# Side-chain substitutions in a minibinder against an archaeal PadR-like transcriptional regulator

Target, a PadR-like transcriptional regulator from Archaea: MEEKLTKENLWLYILSILKERPAYPYEIGKLIEERFGWKPARVTAYMVMRSLRAKGYVRISVRRGEDTGKMRNYYEITESGIKLLEKGLQFLEKTLESLKGEHK

Starting design, an 80-residue minibinder: SDLAIFRRMQREFYEELARAVGGNSKALKKFYKKLENEDDDDDDFDEEDEDEDDDEVGRIIKRIFRIFDNWFDRLTDFLD

The site is largely helical. In the starting design, binder helix 1 meets target Glu8, Asn9, Phe91 and Thr95, and helix 2 lies against target Arg42, Val43, Tyr46 and Met47. Helix 3 follows a mostly hydrophobic stretch from target Met47 past Trp11 to Phe91, forming salt bridges with target Lys55 and Lys87. All structures and effects on binding described here are computed, not measured. Each trial modifies the best design so far.

## The end of helix 3, helix 2 and the acidic loop

Trial 1 makes F78V in helix 3, where binder Phe78 rests on target Phe91. The variant is predicted to associate less readily than the starting design, which is retained. No reliable bound arrangement emerges. Valine is probably too short to replace the contact between two aromatic rings.

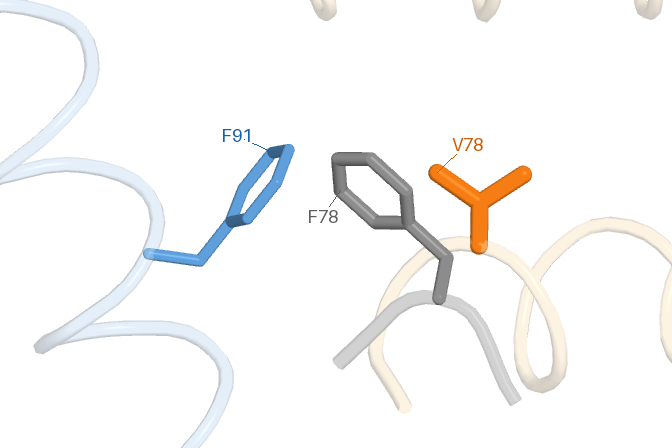
F78V beside target Phe91, with the old side chain in gray, the new one in orange and target residues in blue. In every panel, a dashed line is a polar contact in that particular model; the discussion ignores those that don't recur across predictions.

Trial 2 combines L28Y in helix 2 with D43Y in the acidic loop that follows it. Binder Leu28 contacts target Val43, while binder Asp43 has no steady partner. Where these substitutions are made, predicted affinity climbs sharply, and both are carried forward. Binder Tyr28 still meets Val43, and binder Tyr43 lies against target Pro25 and Arg42, hydrogen bonding to the arginine's backbone. Binder Leu35 and Glu36 also gain hydrogen bonds with Arg42. The ring at position 43 plausibly anchors the loop, although the two substitutions are not tested separately.

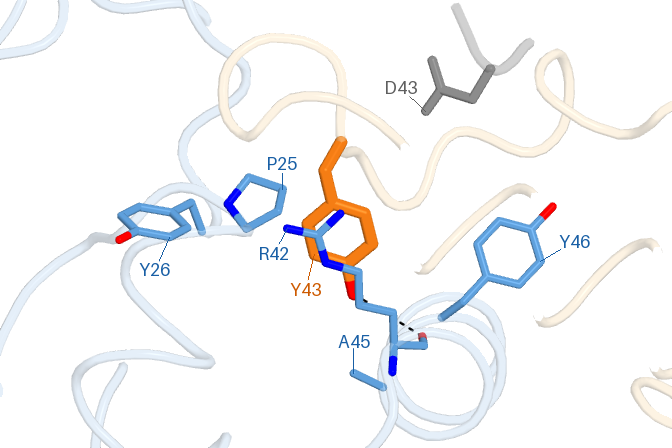
D43Y with target Pro25, Tyr26 and Arg42, the old binder overlaid on the new pose.

## Helix 1 and the middle of the loop

Trial 3 pairs Q10N with D46K. Binder Gln10 hydrogen bonds to target Asn9, and binder Asp46 grazes target Tyr46 and Tyr75. The variant is expected to bind less tightly than the best design so far and is set aside. Binder Asn10 touches target Glu8 without that hydrogen bond, Lys46 only brushes target Tyr46, and binder Tyr43 and Asp44 lose contacts. The shorter amide may fail to reach its partner, or the reversed charge may disturb the loop.

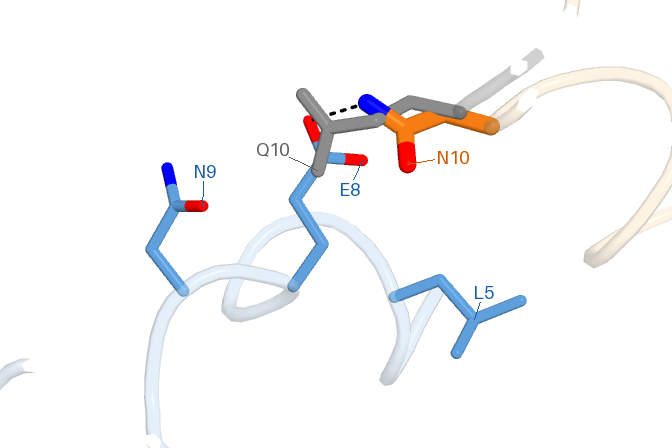
Q10N with target Leu5, Glu8 and Asn9.

Trial 4 introduces D2L and F45I. Binder Asp2 scarcely reaches target Phe91, whereas binder Phe45 sits among target Pro25, Ile28, Ala45, Tyr46, Met49 and Tyr75. With both in place, modelled binding is far weaker than for the best design so far, and neither is kept. Leu2 remains peripheral, but Ile45 only skims target Tyr46 and Arg50, and binder Leu35 and Glu38 lose contacts with target Arg42. This suggests that a smaller, branched side chain cannot fill the phenylalanine's pocket, though D2L may contribute.

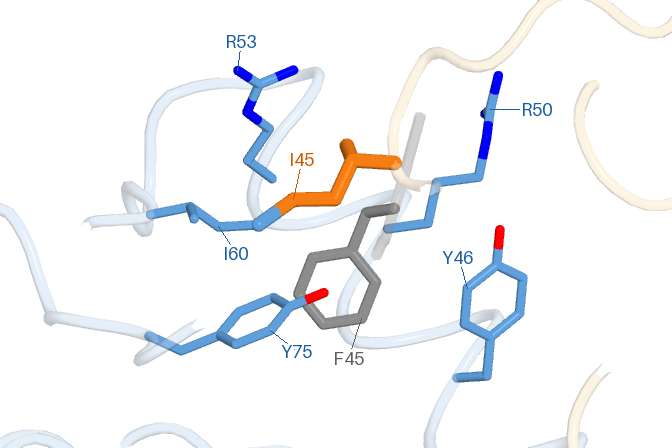
F45I with target Tyr46, Arg50 and Tyr75, the old binder overlaid on the new pose.

## The loop and the contact with target Phe91

Trial 5 makes D40Y and F78Y. Binder Asp40 contacts target Tyr26 and forms a salt bridge with target Arg42, while binder Phe78 meets target Phe91. In the prediction, the variant behaves as a severely compromised binder and is discarded. Its placement is too uncertain to assign contacts. Tyr40 gives up the charge that pairs with arginine, and Tyr78 brings a hydroxyl to a nonpolar contact, so either could be responsible.

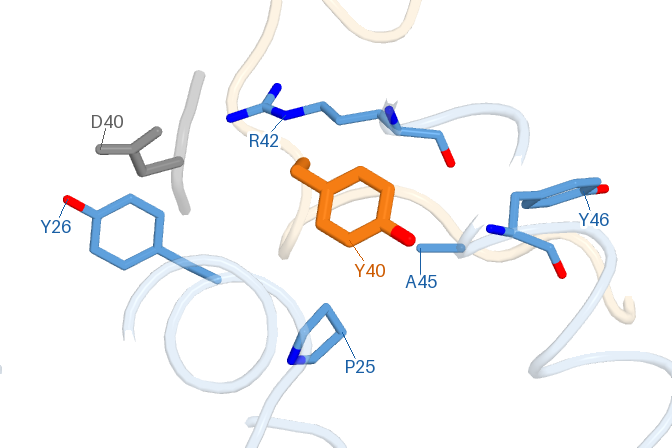
D40Y with target Pro25, Tyr26 and Arg42, the variant overlaid on the earlier design's pose.

Trial 6 combines F45V and F78V, replacing the binder rings that meet the pocket around target Tyr46 and the surface of target Phe91, respectively. Computationally, this binder compares very unfavorably with the best design so far and is dropped. It has no well-defined position on the target. F78V is already unfavorable alone, and shrinking Phe45 probably compounds the loss of buried nonpolar surface.

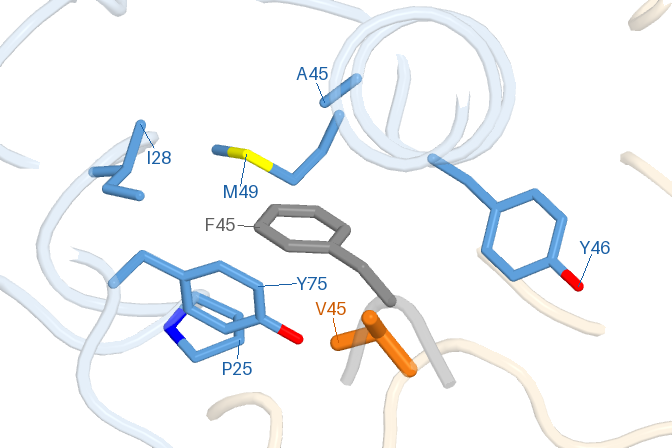
F45V with target Pro25, Ile28, Tyr46, Met49 and Tyr75, the variant overlaid on the earlier design's pose.

## Along helix 3, with accompanying loop positions

Trial 7 makes I61V in helix 3, where binder Ile61 lies against target Met47. The variant is predicted to associate more readily than the best design so far, and I61V is carried forward. Val61 keeps the same partner, so the contacts do not explain the gain. A slightly smaller nonpolar side chain may simply fit more comfortably.

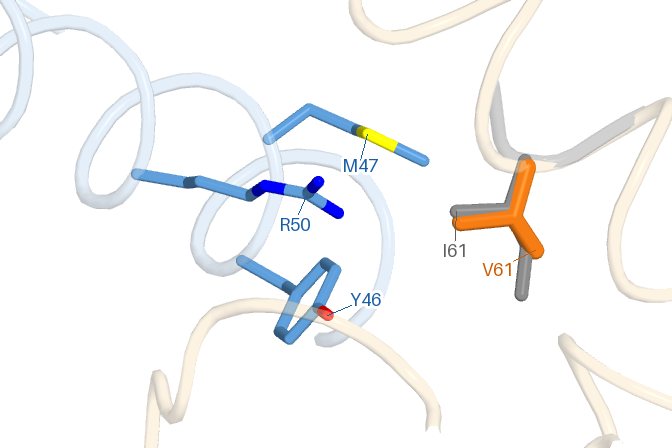
I61V with target Tyr46, Met47 and Arg50.

Trial 8 pairs D40E with F72I. Binder Asp40 engages target Tyr26 and Arg42, and binder Phe72 nestles among target Trp11, Ser51, Leu52 and Lys55. Where this pair is introduced, computed affinity falls steeply, and it is not retained. Binder Glu40 merely grazes target Pro25, and Ile72 meets target Lys55 and Tyr57 but leaves Trp11 and Leu52. Helix 2 also loses contacts with Arg42. Preserving charge or hydrophobicity appears insufficient when length and shape change, although the cost cannot be divided between the two positions.

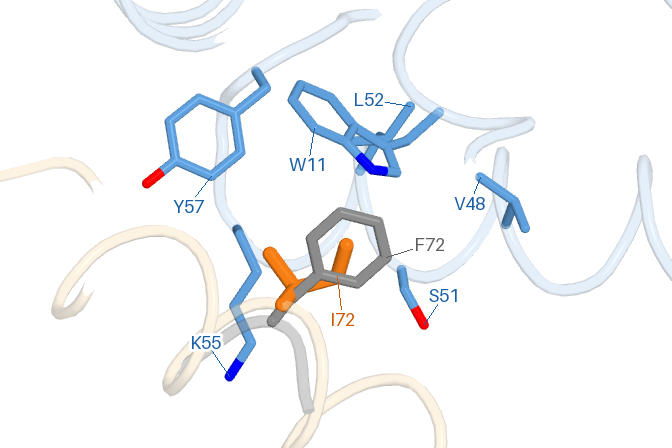
F72I with target Trp11, Leu52, Lys55 and Tyr57.

Trial 9 introduces E47R and L75I. Binder Glu47 touches target Arg50 and forms a salt bridge with target Arg53, while binder Leu75 rests on target Trp11. The variant is expected to bind about as well as the best design so far, which stays unchanged. Ile75 keeps the tryptophan contact, and binder Arg47 shifts to target Tyr46. New contacts elsewhere, including binder Phe65 with target Met47, may offset the lost salt bridge.

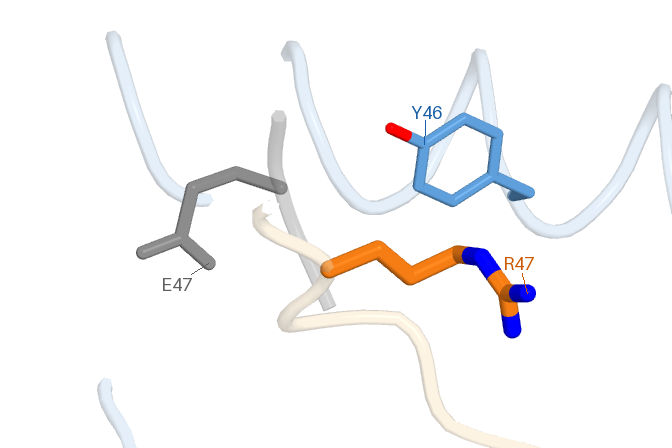
E47R with target Tyr46, the old binder overlaid on the new pose.

Trial 10 makes Y43Q and D80Q. Binder Tyr43 holds target Pro25 and Arg42, and the binder's terminal Asp80 pairs with target Lys87. With these glutamines in place, predicted binding is weaker than for the best design so far, and both are set aside. Gln43 retains Pro25 but loses Arg42, and Gln80 hardly reaches Lys87. The result fits an anchoring role for Tyr43, but the missing terminal salt bridge could also account for it.

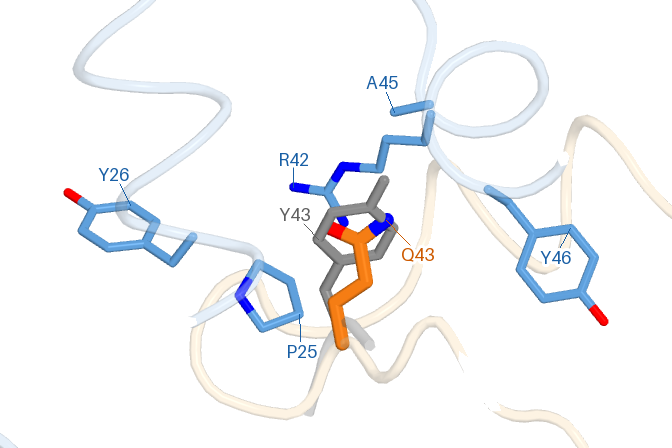
Y43Q with target Pro25, Tyr26 and Arg42.

## The loop beside target Arg42 and Arg50

Trial 11 makes E38D, at a binder residue whose backbone hydrogen bonds to target Arg42. The variant behaves as a poorer binder in the prediction and is not kept. Asp38 preserves that bond, but binder Asp40 loses target Tyr26 and Arg42, and binder Tyr43 loses target Pro25. New salt bridges to target Arg53 and Arg72 apparently do not compensate. Moving the carboxylate nearer the main chain may change the loop's preferred shape.

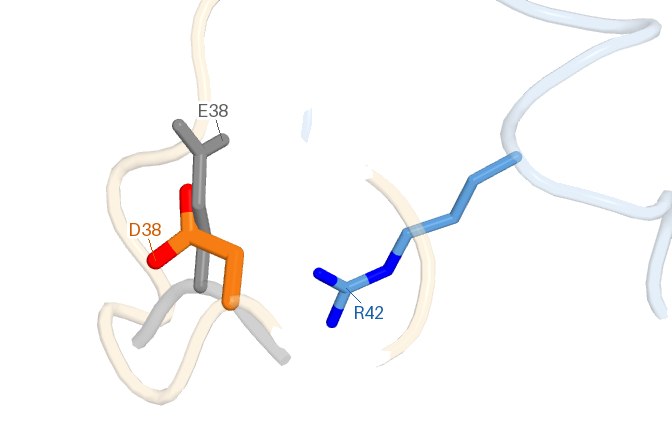
E38D with target Arg42.

Trial 12 combines E48M and D49E. Binder Glu48 has no persistent target contact, and binder Asp49 lightly touches target Tyr46. Computationally, the variant binds unfavorably compared with the best design so far and is discarded. Binder Met48 now lies on Tyr46, while Glu49 adds a backbone hydrogen bond to that tyrosine and a salt bridge with target Arg50. However, binder Asp44 loses target Pro25 and Tyr75, and binder Glu47 comes away from Arg50. The new interactions may pull the loop out of a better arrangement.

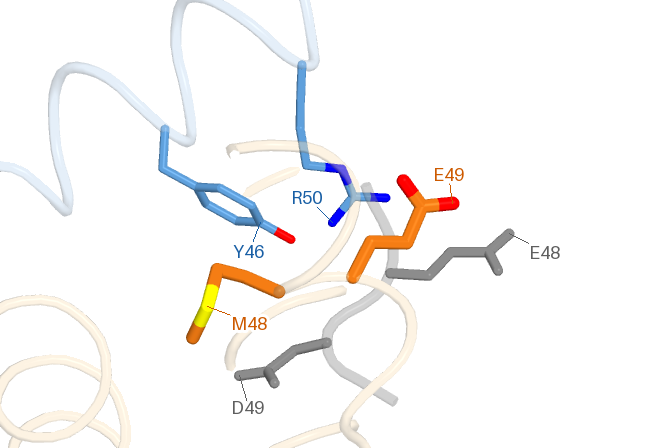
E48M and D49E with target Tyr46 and Arg50.

## The helical faces and the start of the loop

Trial 13 introduces F72R and D73F in helix 3. Binder Phe72 occupies the patch around target Trp11 and Leu52, and binder Asp73 forms a salt bridge with target Lys55. The variant is predicted to associate far less readily than the best design so far and is dropped. No dependable complex is obtained. Placing a charge in a hydrophobic patch and removing the acid beside a lysine are both plausible causes.

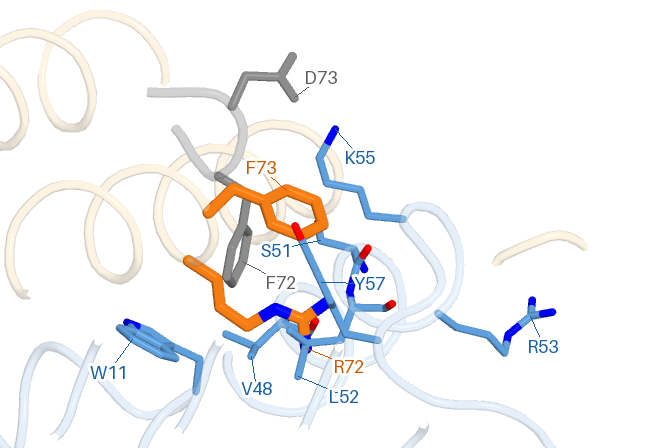
F72R and D73F with target Trp11, Leu52 and Lys55, the variant overlaid on the earlier design's pose.

Trial 14 pairs Y14F in helix 1 with Y28E in helix 2. Binder Tyr14 lies against target Glu8 and hydrogen bonds to its backbone, while binder Tyr28 covers target Val43. Where both substitutions are made, modelled affinity drops sharply, and neither is retained. The binder cannot be placed with confidence. Phe14 lacks the hydrogen-bonding hydroxyl, and Glu28 would set a charge against a nonpolar valine, so either or both may be at fault.

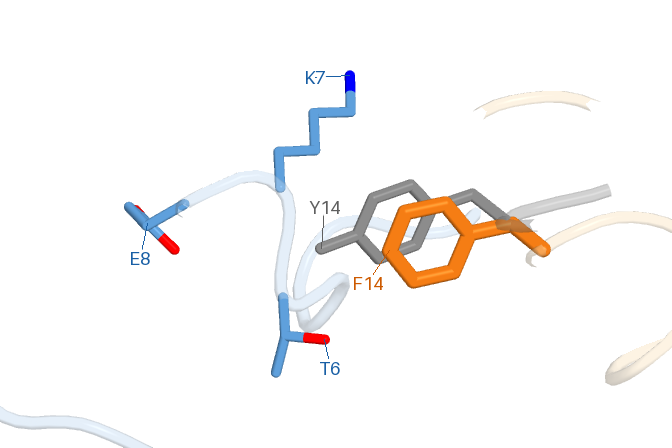
Y14F with target Thr6, Lys7 and Glu8.

Trial 15 makes D41L and V61T. Binder Asp41 forms a salt bridge with target Arg72, and binder Val61 contacts target Met47. The variant is expected to bind far less tightly than the best design so far and is set aside. Neither new residue keeps a steady contact, and binder Phe31 and Leu35 lose their hold on target Val43 and Arg42, respectively. Leucine cannot replace the ion pair, and threonine, though similar to valine in shape, may be too polar for this position.

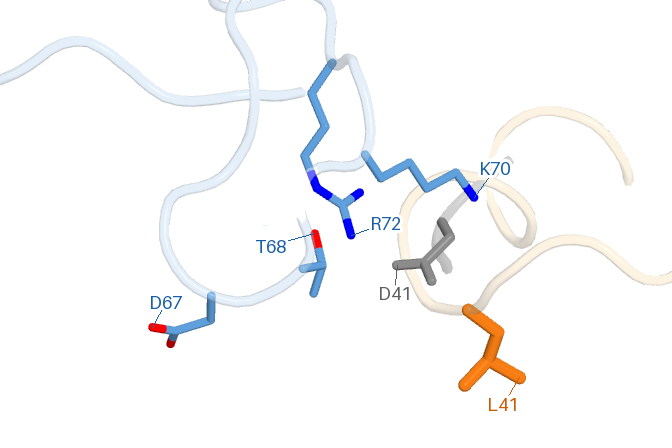
D41L with target Asp67, Thr68, Lys70 and Arg72.

Trial 16 combines E38M and F68Y. Binder Glu38 bonds through its backbone to target Arg42, and binder Phe68 lies on target Met47 and Val48. With both in place, predicted binding is stronger than for the best design so far, and both are kept. Met38 preserves the backbone bond, and Tyr68 adds target Ser51 to the existing contacts. Binder Asp69 gains a hydrogen bond to Ser51, and Phe65 replaces Val61 against target Met47. The added hydroxyl may suit the polar edge of this patch, but its effect cannot be separated from that of E38M.

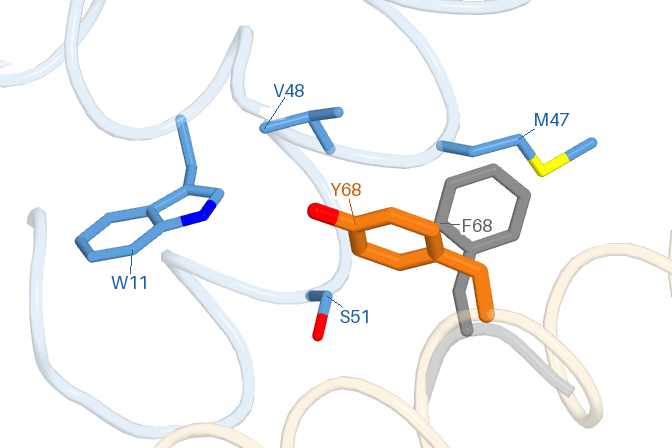
F68Y with target Trp11, Met47, Val48 and Ser51.

## The interface as a whole

The overall best design carries L28Y, E38M, D43Y, I61V and F68Y. It is predicted to bind far better than the starting design, with a confidently modelled interface.

Final sequence: SDLAIFRRMQREFYEELARAVGGNSKAYKKFYKKLENMDDDDYDFDEEDEDEDDDEVGRIVKRIFRIYDNWFDRLTDFLD

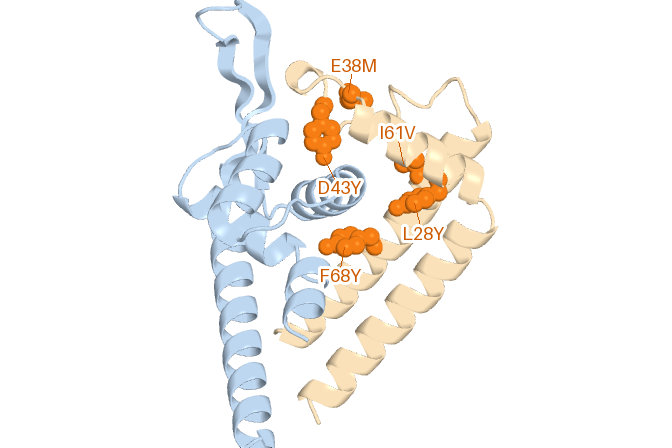
The final complex, with the target in pale blue, the binder in pale orange and side chains that differ from the start as orange spheres.

The predictions favor aromatic side chains at several separate patches: binder Phe45 in the pocket around target Tyr46, Tyr43 against target Pro25 and Arg42, Tyr68 over target Met47 and Val48, Phe72 beside target Trp11 and Leu52, and Phe78 on target Phe91. Of these, only Phe78 is tested alone, so the others are inferred from paired substitutions. Binder Tyr28 is well accommodated at target Val43, and valine is preferred to isoleucine at binder position 61.

Around these patches, the favored designs keep polar groups of suitable reach. Binder Asp40, Asp41, Asp73 and Asp80 pair with target Arg42, Arg72, Lys55 and Lys87, respectively, and binder Gln10 and Tyr14 lie beside target Glu8. The predictions argue against trading the aromatic anchors for smaller branched residues, placing charged or polar groups on nonpolar patches, and adding loop contacts at the expense of those around target Pro25 and Arg42.